Mutating a minibinder against a DUF4249 family protein

Target, a DUF4249 family protein: MKTKTNLWVVIWVLISLSACQSEPEFINHAPPNLVVSMNVFSDDALLANFGCDEIQAPSSFIGGLDPSYPIVVCANQYITGEATEELAAVVESGQFFYYTGGLFGSYVRYIIYQNGEFVLLKTEEDLRKLFAPIESPDESLSYVLAAKNLSAYYSLHYDSAYEYEVDTIEDTYVSAETDGYLVHLFHDQVFGCGPHWISEVDVHVSVDGNIEERSSRQIFRNPDLDDLCVD

Starting minibinder: MSFVERILDELLRIMRRLARKIERFVKSERKDDEEIREAYRKKLEKIERFLEENREKFERRPLYEEVRRRTRRLLEILR

Every structure and outcome here came from computed predictions, and no affinity was measured.

The first variant carried p.Ser2Thr, at a loop residue with no consistent target contact. The predicted outcome for engagement of the target was essentially no change, and the starting design remained the running best. Threonine found no lasting partner either, so its extra methyl group probably had nothing to add.

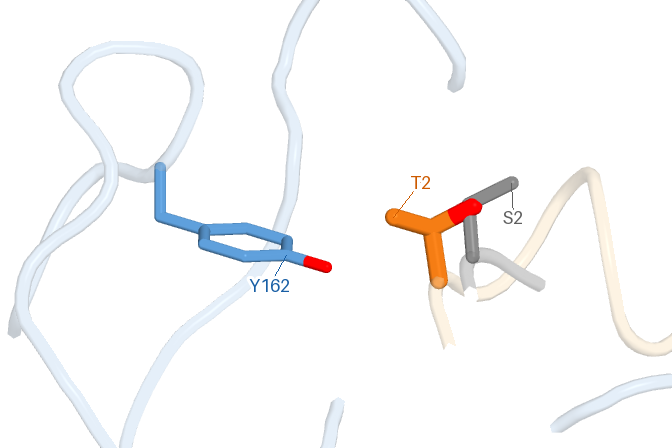
The p.Ser2Thr site near target Tyr162, with the old side chain gray, the new one orange and the target blue. Throughout, dashed lines are the polar contacts of just the one model drawn; some don't hold up in repeat predictions, and the text doesn't count them.

Next came p.Arg13Glu with p.Phe50Ala. Arg13 on helix 1 had grazed target Gln56, while Phe50 on helix 2 lay against target Leu228 and Val230. Versus the running best, the pair was predicted to bind worse and was dropped. The binder could no longer be placed reliably. Stripping an aromatic ring from a hydrophobic patch seemed the likelier cause, though the charge reversal was not tested separately.

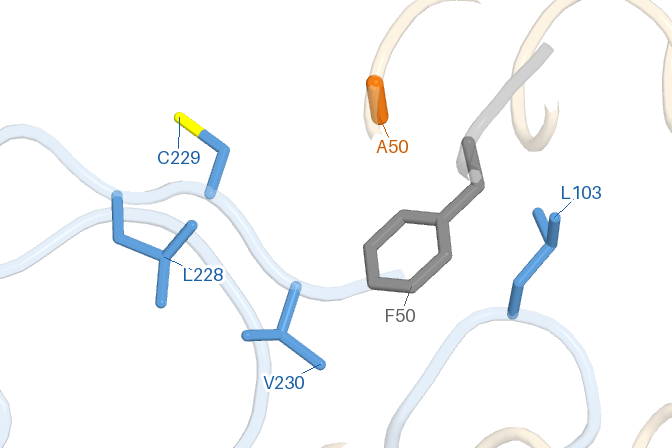
The p.Phe50Ala site with target Leu103, Leu228, Cys229 and Val230.

The mutation p.Ala39Ile enlarged a helix 2 residue that just reached target Thr80. In this variant, the binder's modelled hold on the target was stronger, and it became the running best. Ile39 had no persistent contact, but binder Lys21 gained a salt bridge to target Glu54, and binder Lys46 met target Leu103 and hydrogen-bonded to its backbone. The benefit may have been indirect, through a subtle reseating of the helices.

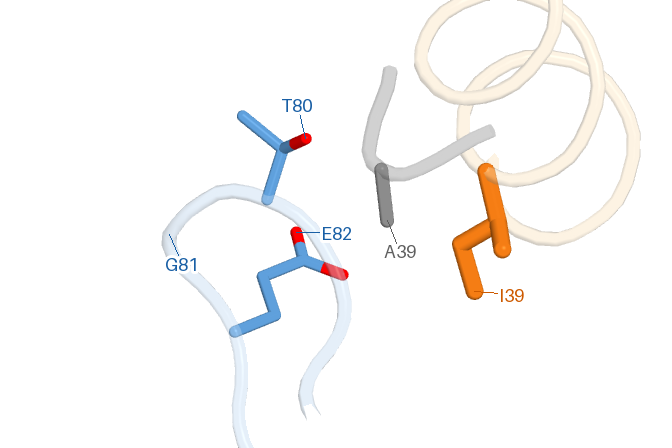
The p.Ala39Ile site with target Thr80, Gly81 and Glu82.

The following variant combined p.Phe3Pro and p.Lys43His. Phe3, early in helix 1, had nestled among target Val190, His196 and Leu225, and Lys43 on helix 2 lay across target Ile79 and Phe104. Relative to the running best, these mutations made a poorer predicted binder and were discarded. The pose shifted, with Pro3 meeting target Tyr162, His43 keeping only Phe104, and salt bridges to target Glu54 breaking. Losing the large ring at position 3 was a plausible cause, although neither mutation was isolated.

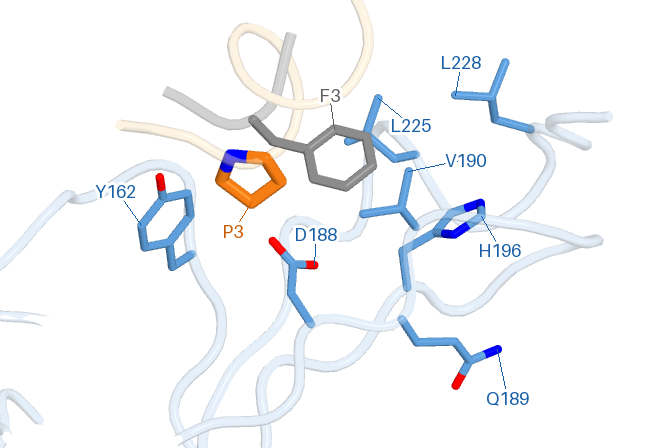
The p.Phe3Pro site with target Tyr162, Val190, His196 and Leu225.

In helix 1, p.Leu11Gln replaced a residue that only brushed target Leu103 in the running best. The computed interaction suffered badly, and leucine stayed. No dependable binding pose emerged. So light a contact hardly explained the loss; leucine may also have supported the helical bundle, in hydrophobic surroundings where a polar amide would be costly to bury.

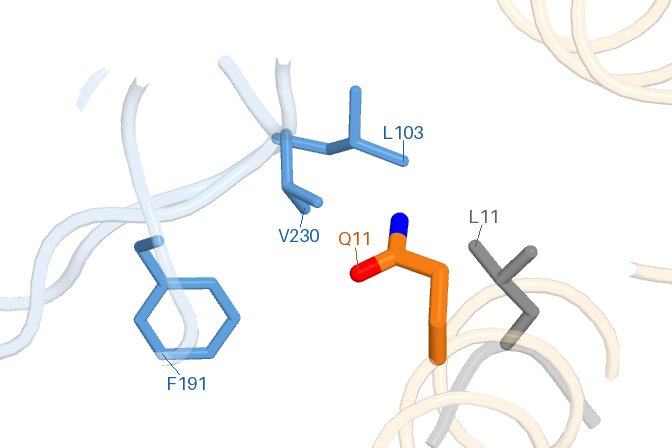
The p.Leu11Gln variant overlaid on the earlier pose, with target Leu103, Phe191 and Val230.

Then p.Glu10Tyr was paired with p.Ile47Val. Glu10 on helix 1 had lacked a regular partner, and Ile47 on helix 2 touched target Phe104. The predicted strength of binding grew, and both were kept. Tyr10 reached target Phe191, Val47 retained Phe104, and binder Leu18 joined it there, although binder Lys46 lost its bond to target Leu103. An aromatic ring probably suited this nonpolar surface better than a carboxylate, but the smaller valine may also have eased the fit.

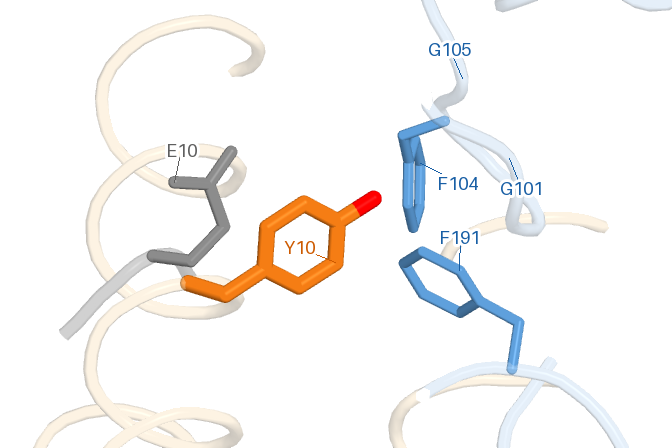
The p.Glu10Tyr site with target Gly101, Phe104, Gly105 and Phe191.

Another variant joined p.Phe3Tyr to p.Lys57Glu. Phe3 still sat among target Val190, His196 and Leu225, while Lys57 on helix 2 ran along target Leu225 and Leu228 and paired with Asp227. The outcome for modelled engagement was a large loss, and neither was retained. The binder had no trustworthy placement. Glutamate could have repelled Asp227, the tyrosine hydroxyl could have fitted poorly in a largely hydrophobic site, or both.

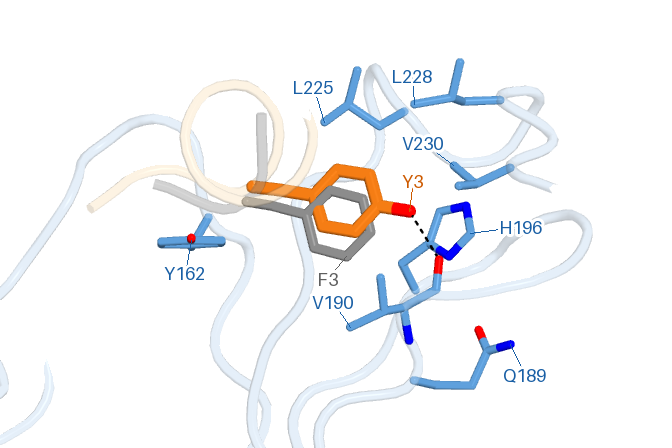
The p.Phe3Tyr site with target Tyr162, Val190, His196 and Leu225.

The mutations p.Ile14Ser and p.Ile36Leu came together. Ile14 on helix 1 had leaned on target Phe104, whereas Ile36 on helix 2 had no stable contact. The variant was predicted to bind better than the running best and replaced it. Leu36 reached target Thr80, Ser14 stayed against Phe104, and binder Tyr10 and Met15 closed in on that residue, Tyr10 hydrogen-bonding to its backbone. A smaller residue at 14 perhaps made room for its neighbours, though Leu36 could have contributed.

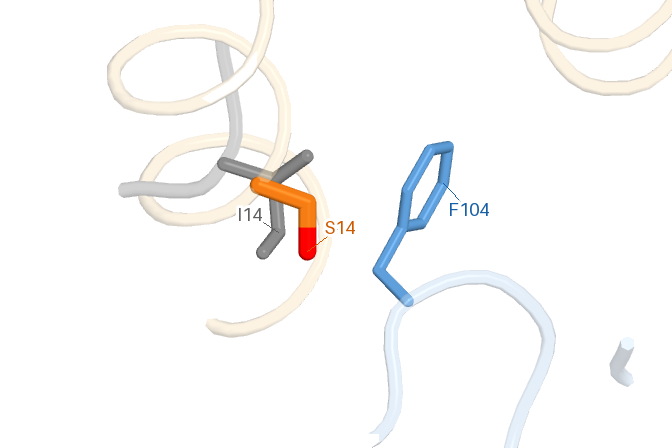
The p.Ile14Ser site with target Phe104.

Further along helix 1, p.Arg17Met changed a residue that had formed a salt bridge with target Glu54. The binder's predicted hold was stronger, and methionine was carried forward. Met17 lay against target Glu54, Ala75 and Gln77, while binder Phe3 added contacts with target Asp188 and Ile198. A flexible, uncharged chain apparently fitted this surface well enough to outweigh the ion pair, which is often worth little when exposed to water.

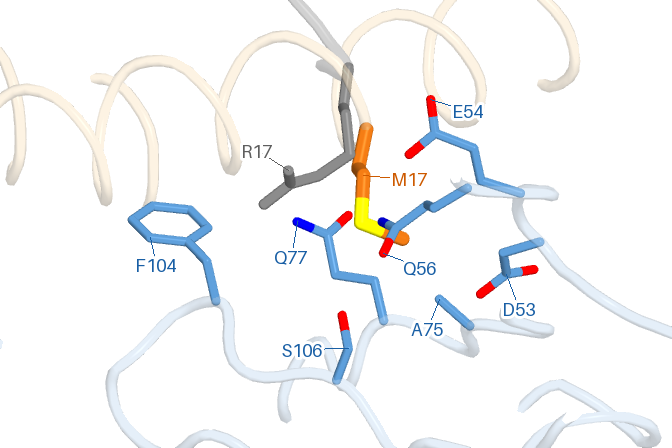
The p.Arg17Met site with target Glu54, Ala75 and Gln77.

Also in helix 1 were p.Ser14Ala and p.Arg24His. Ser14 had touched target Phe104 and made a backbone hydrogen bond to target Gln77, and Arg24 paired with target Asp53. Relative to the running best, they made a roughly equivalent predicted binder and were not adopted. Ala14 kept Phe104, but the hydrogen bond disappeared and His24 made no regular contact. This suggested that neither the serine hydroxyl nor the Arg24 salt bridge was essential.

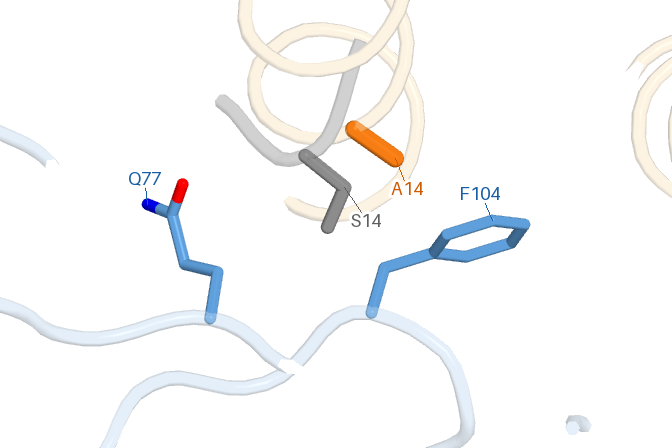
The p.Ser14Ala site with target Gln77 and Phe104.

The pair p.Met17Arg and p.Val47Ile restored two starting residues. Met17 had covered target Glu54, Ala75 and Gln77, and Val47 touched target Phe104. The modelled interaction suffered greatly, so the running best stood. Arg17 regained its Glu54 salt bridge but gave up Ala75 and Gln77, and binder Ser14 lost its bond to Gln77; Ile47 still met Phe104. This agreed with a preference for methionine at 17, although extra bulk at 47 may have deepened the loss.

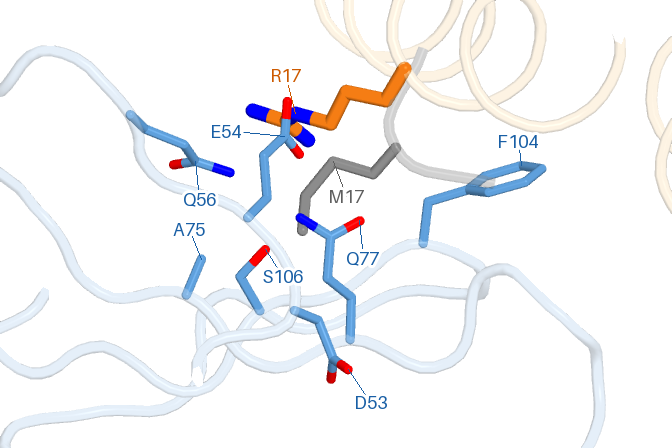
The p.Met17Arg site with target Glu54, Ala75 and Gln77.

On helix 2, p.Lys57Leu replaced a lysine that rested on target Leu225 and paired with Asp227. The expected strength of binding persisted, and lysine was left in place. Leu57 contacted target Leu225 and Leu228, while binder Phe58 lost Leu228. The salt bridge therefore looked dispensable, at least when a hydrophobic side chain covered the neighbouring leucines.

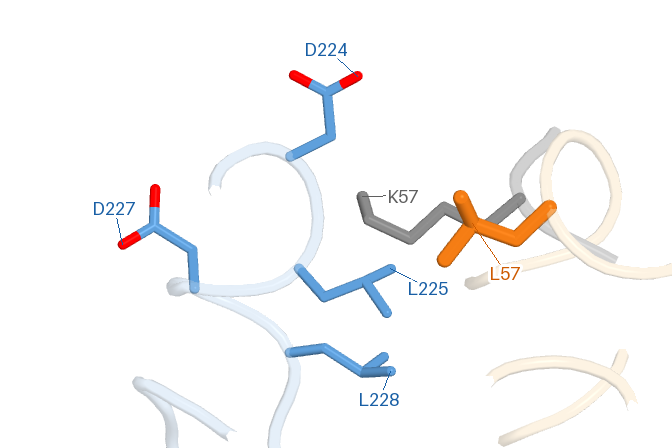
The p.Lys57Leu site with target Asp224, Leu225, Asp227 and Leu228.

Next, p.Lys43His was combined with p.Thr71Val. Lys43 had contacted target Ile79, Leu103 and Phe104, and Thr71 on helix 3 had no settled target partner. The outcome for predicted engagement was an improvement, and both entered the running best. His43 sat against target Ile79, Thr80 and Phe104 and hydrogen-bonded to the Thr80 backbone, while Val71 remained unengaged. Binder Phe3 moved from target Asp188, Val190 and His196 to Tyr153 and Leu156, and binder Ser2 bonded to target Tyr162. Histidine plausibly anchored the target loop, which cast more suspicion on proline in the earlier pairing, but an indirect effect of Val71 could not be excluded.

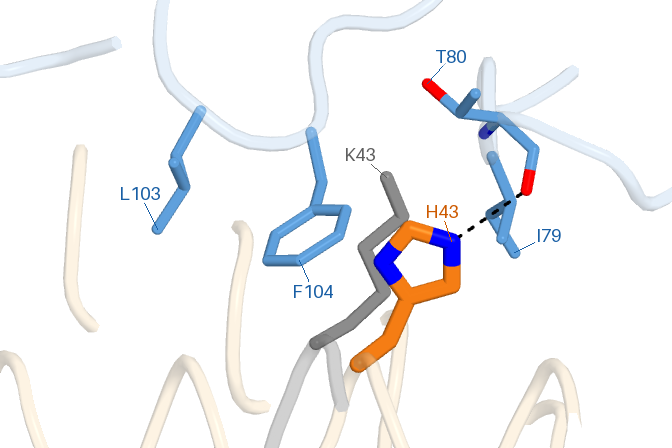
The p.Lys43His site with target Ile79, Thr80, Leu103 and Phe104.

Near the start of helix 1, p.Val4Ser altered a residue that touched target Tyr162, Asn222 and Leu225 and bonded to Tyr162 through its backbone. Versus the running best, it was predicted to bind about equally well, and valine stayed. Ser4 kept the backbone bond and added a hydrogen bond to Asn222, perhaps offsetting lost packing against Tyr162 and the loss of binder Ser2's bond to that residue.

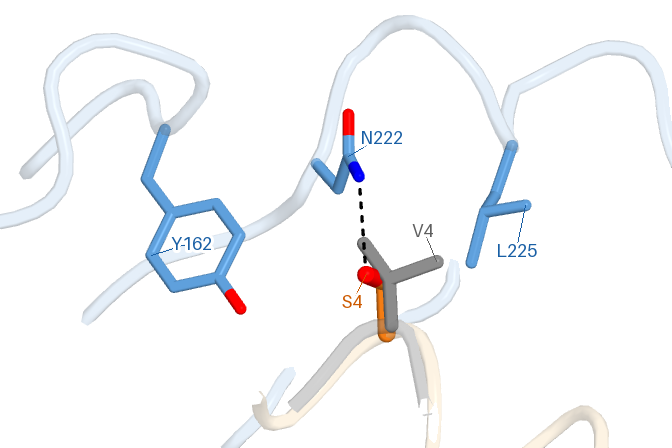
The p.Val4Ser site with target Tyr162, Asn222 and Leu225.

A further variant carried p.Met1Lys and p.Arg20Pro. The terminal Met1 had no lasting contact, and Arg20 on helix 1 formed a salt bridge with target Glu54. The binder's computed hold was essentially unchanged, and neither mutation was taken up. Neither new residue engaged the target, and binder Phe3 returned to its previous site. The salt bridge seemed expendable, but the contacts did not explain why a helix tolerated proline.

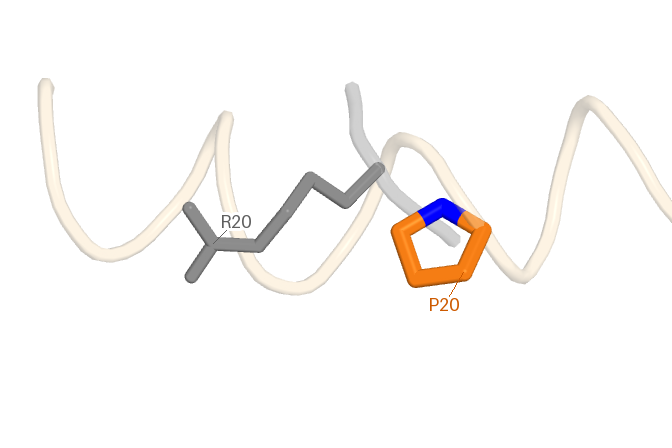
The p.Arg20Pro site, with the old binder overlaid on the new pose and no target residue near enough to draw.

Then came p.Arg20Tyr with p.Tyr40His. Arg20 had paired with target Glu54, while Tyr40 on helix 2 lay against target Ile79 and Glu82 and hydrogen-bonded to the latter. Relative to the running best, the pair made a poorer predicted binder and was set aside. Tyr20 merely skimmed target Leu47 and Asp53, and His40 scarcely reached Ile79 and Glu82. Since position 20 had tolerated proline, the likelier cause was that histidine lacked tyrosine's reach at 40.

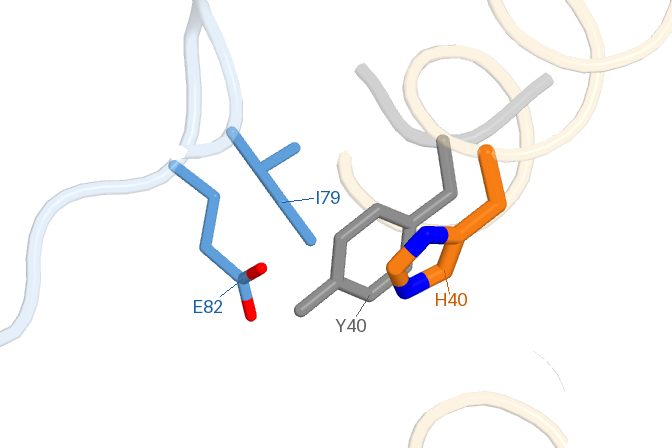
The p.Tyr40His site with target Ile79 and Glu82.

On helix 2, p.Lys46Phe changed a residue in glancing contact with target Leu103 and Asp231. The predicted strength of binding held steady, and lysine was retained. Phe46 settled against Leu103, as did binder Leu11, but more hydrophobic contact at this spot apparently brought no net benefit.

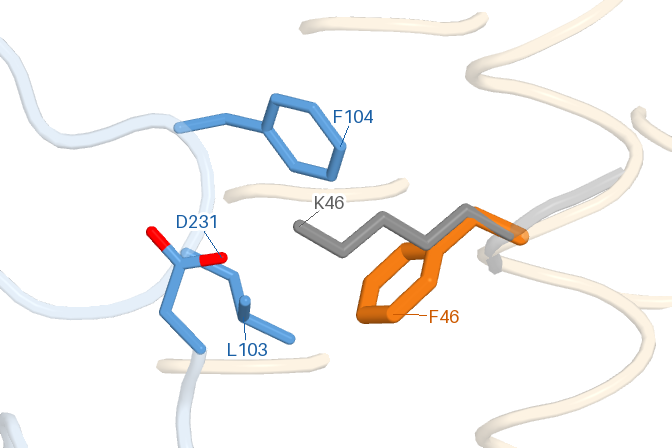
The p.Lys46Phe site with target Leu103, Phe104 and Asp231.

The overall best design carried p.Glu10Tyr, p.Ile14Ser, p.Arg17Met, p.Ile36Leu, p.Ala39Ile, p.Lys43His, p.Ile47Val and p.Thr71Val. It was predicted to bind far better than the start, with a confidently modelled interface.

Its sequence: MSFVERILDYLLRSMRMLARKIERFVKSERKDDEELREIYRKHLEKVERFLEENREKFERRPLYEEVRRRVRRLLEILR

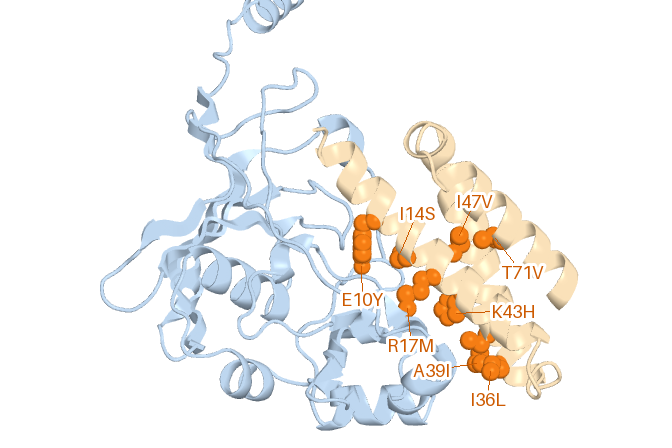
The whole final complex, with the target pale blue, the binder pale orange and side chains differing from the start as orange spheres.

The predictions favored a binder that enclosed target Phe104 and Ile79 with well-fitted side chains: serine or alanine at 14, leucine at 18, histidine at 43 and valine at 47. Alongside these, they favored methionine at 17 against target Ala75 and Gln77, tyrosine at 40 reaching target Glu82, and aliphatic residues at 36 and 39 beside that same loop. Binder Tyr10 lay over target Thr100, Gly101 and Val190, and binder Leu11 met target Val190 and Val230. Phenylalanine appeared to suit both position 3, among target Tyr153, Leu156, Tyr162, Ile198 and Phe220, and position 50, against target Leu103 and Leu228. Many of these preferences rested on paired mutations and remained inferences.

The predictions disfavored glutamine at 11 and arginine at 17, along with variants that replaced Phe3, shortened Tyr40 or Phe50, or put an acid at 57 beside target Asp227. Salt bridges from binder positions 20, 24 and 57 could be given up at little predicted cost, so the models favored close hydrophobic and aromatic fit, supported by hydrogen bonds to the target's loops, over charge pairing.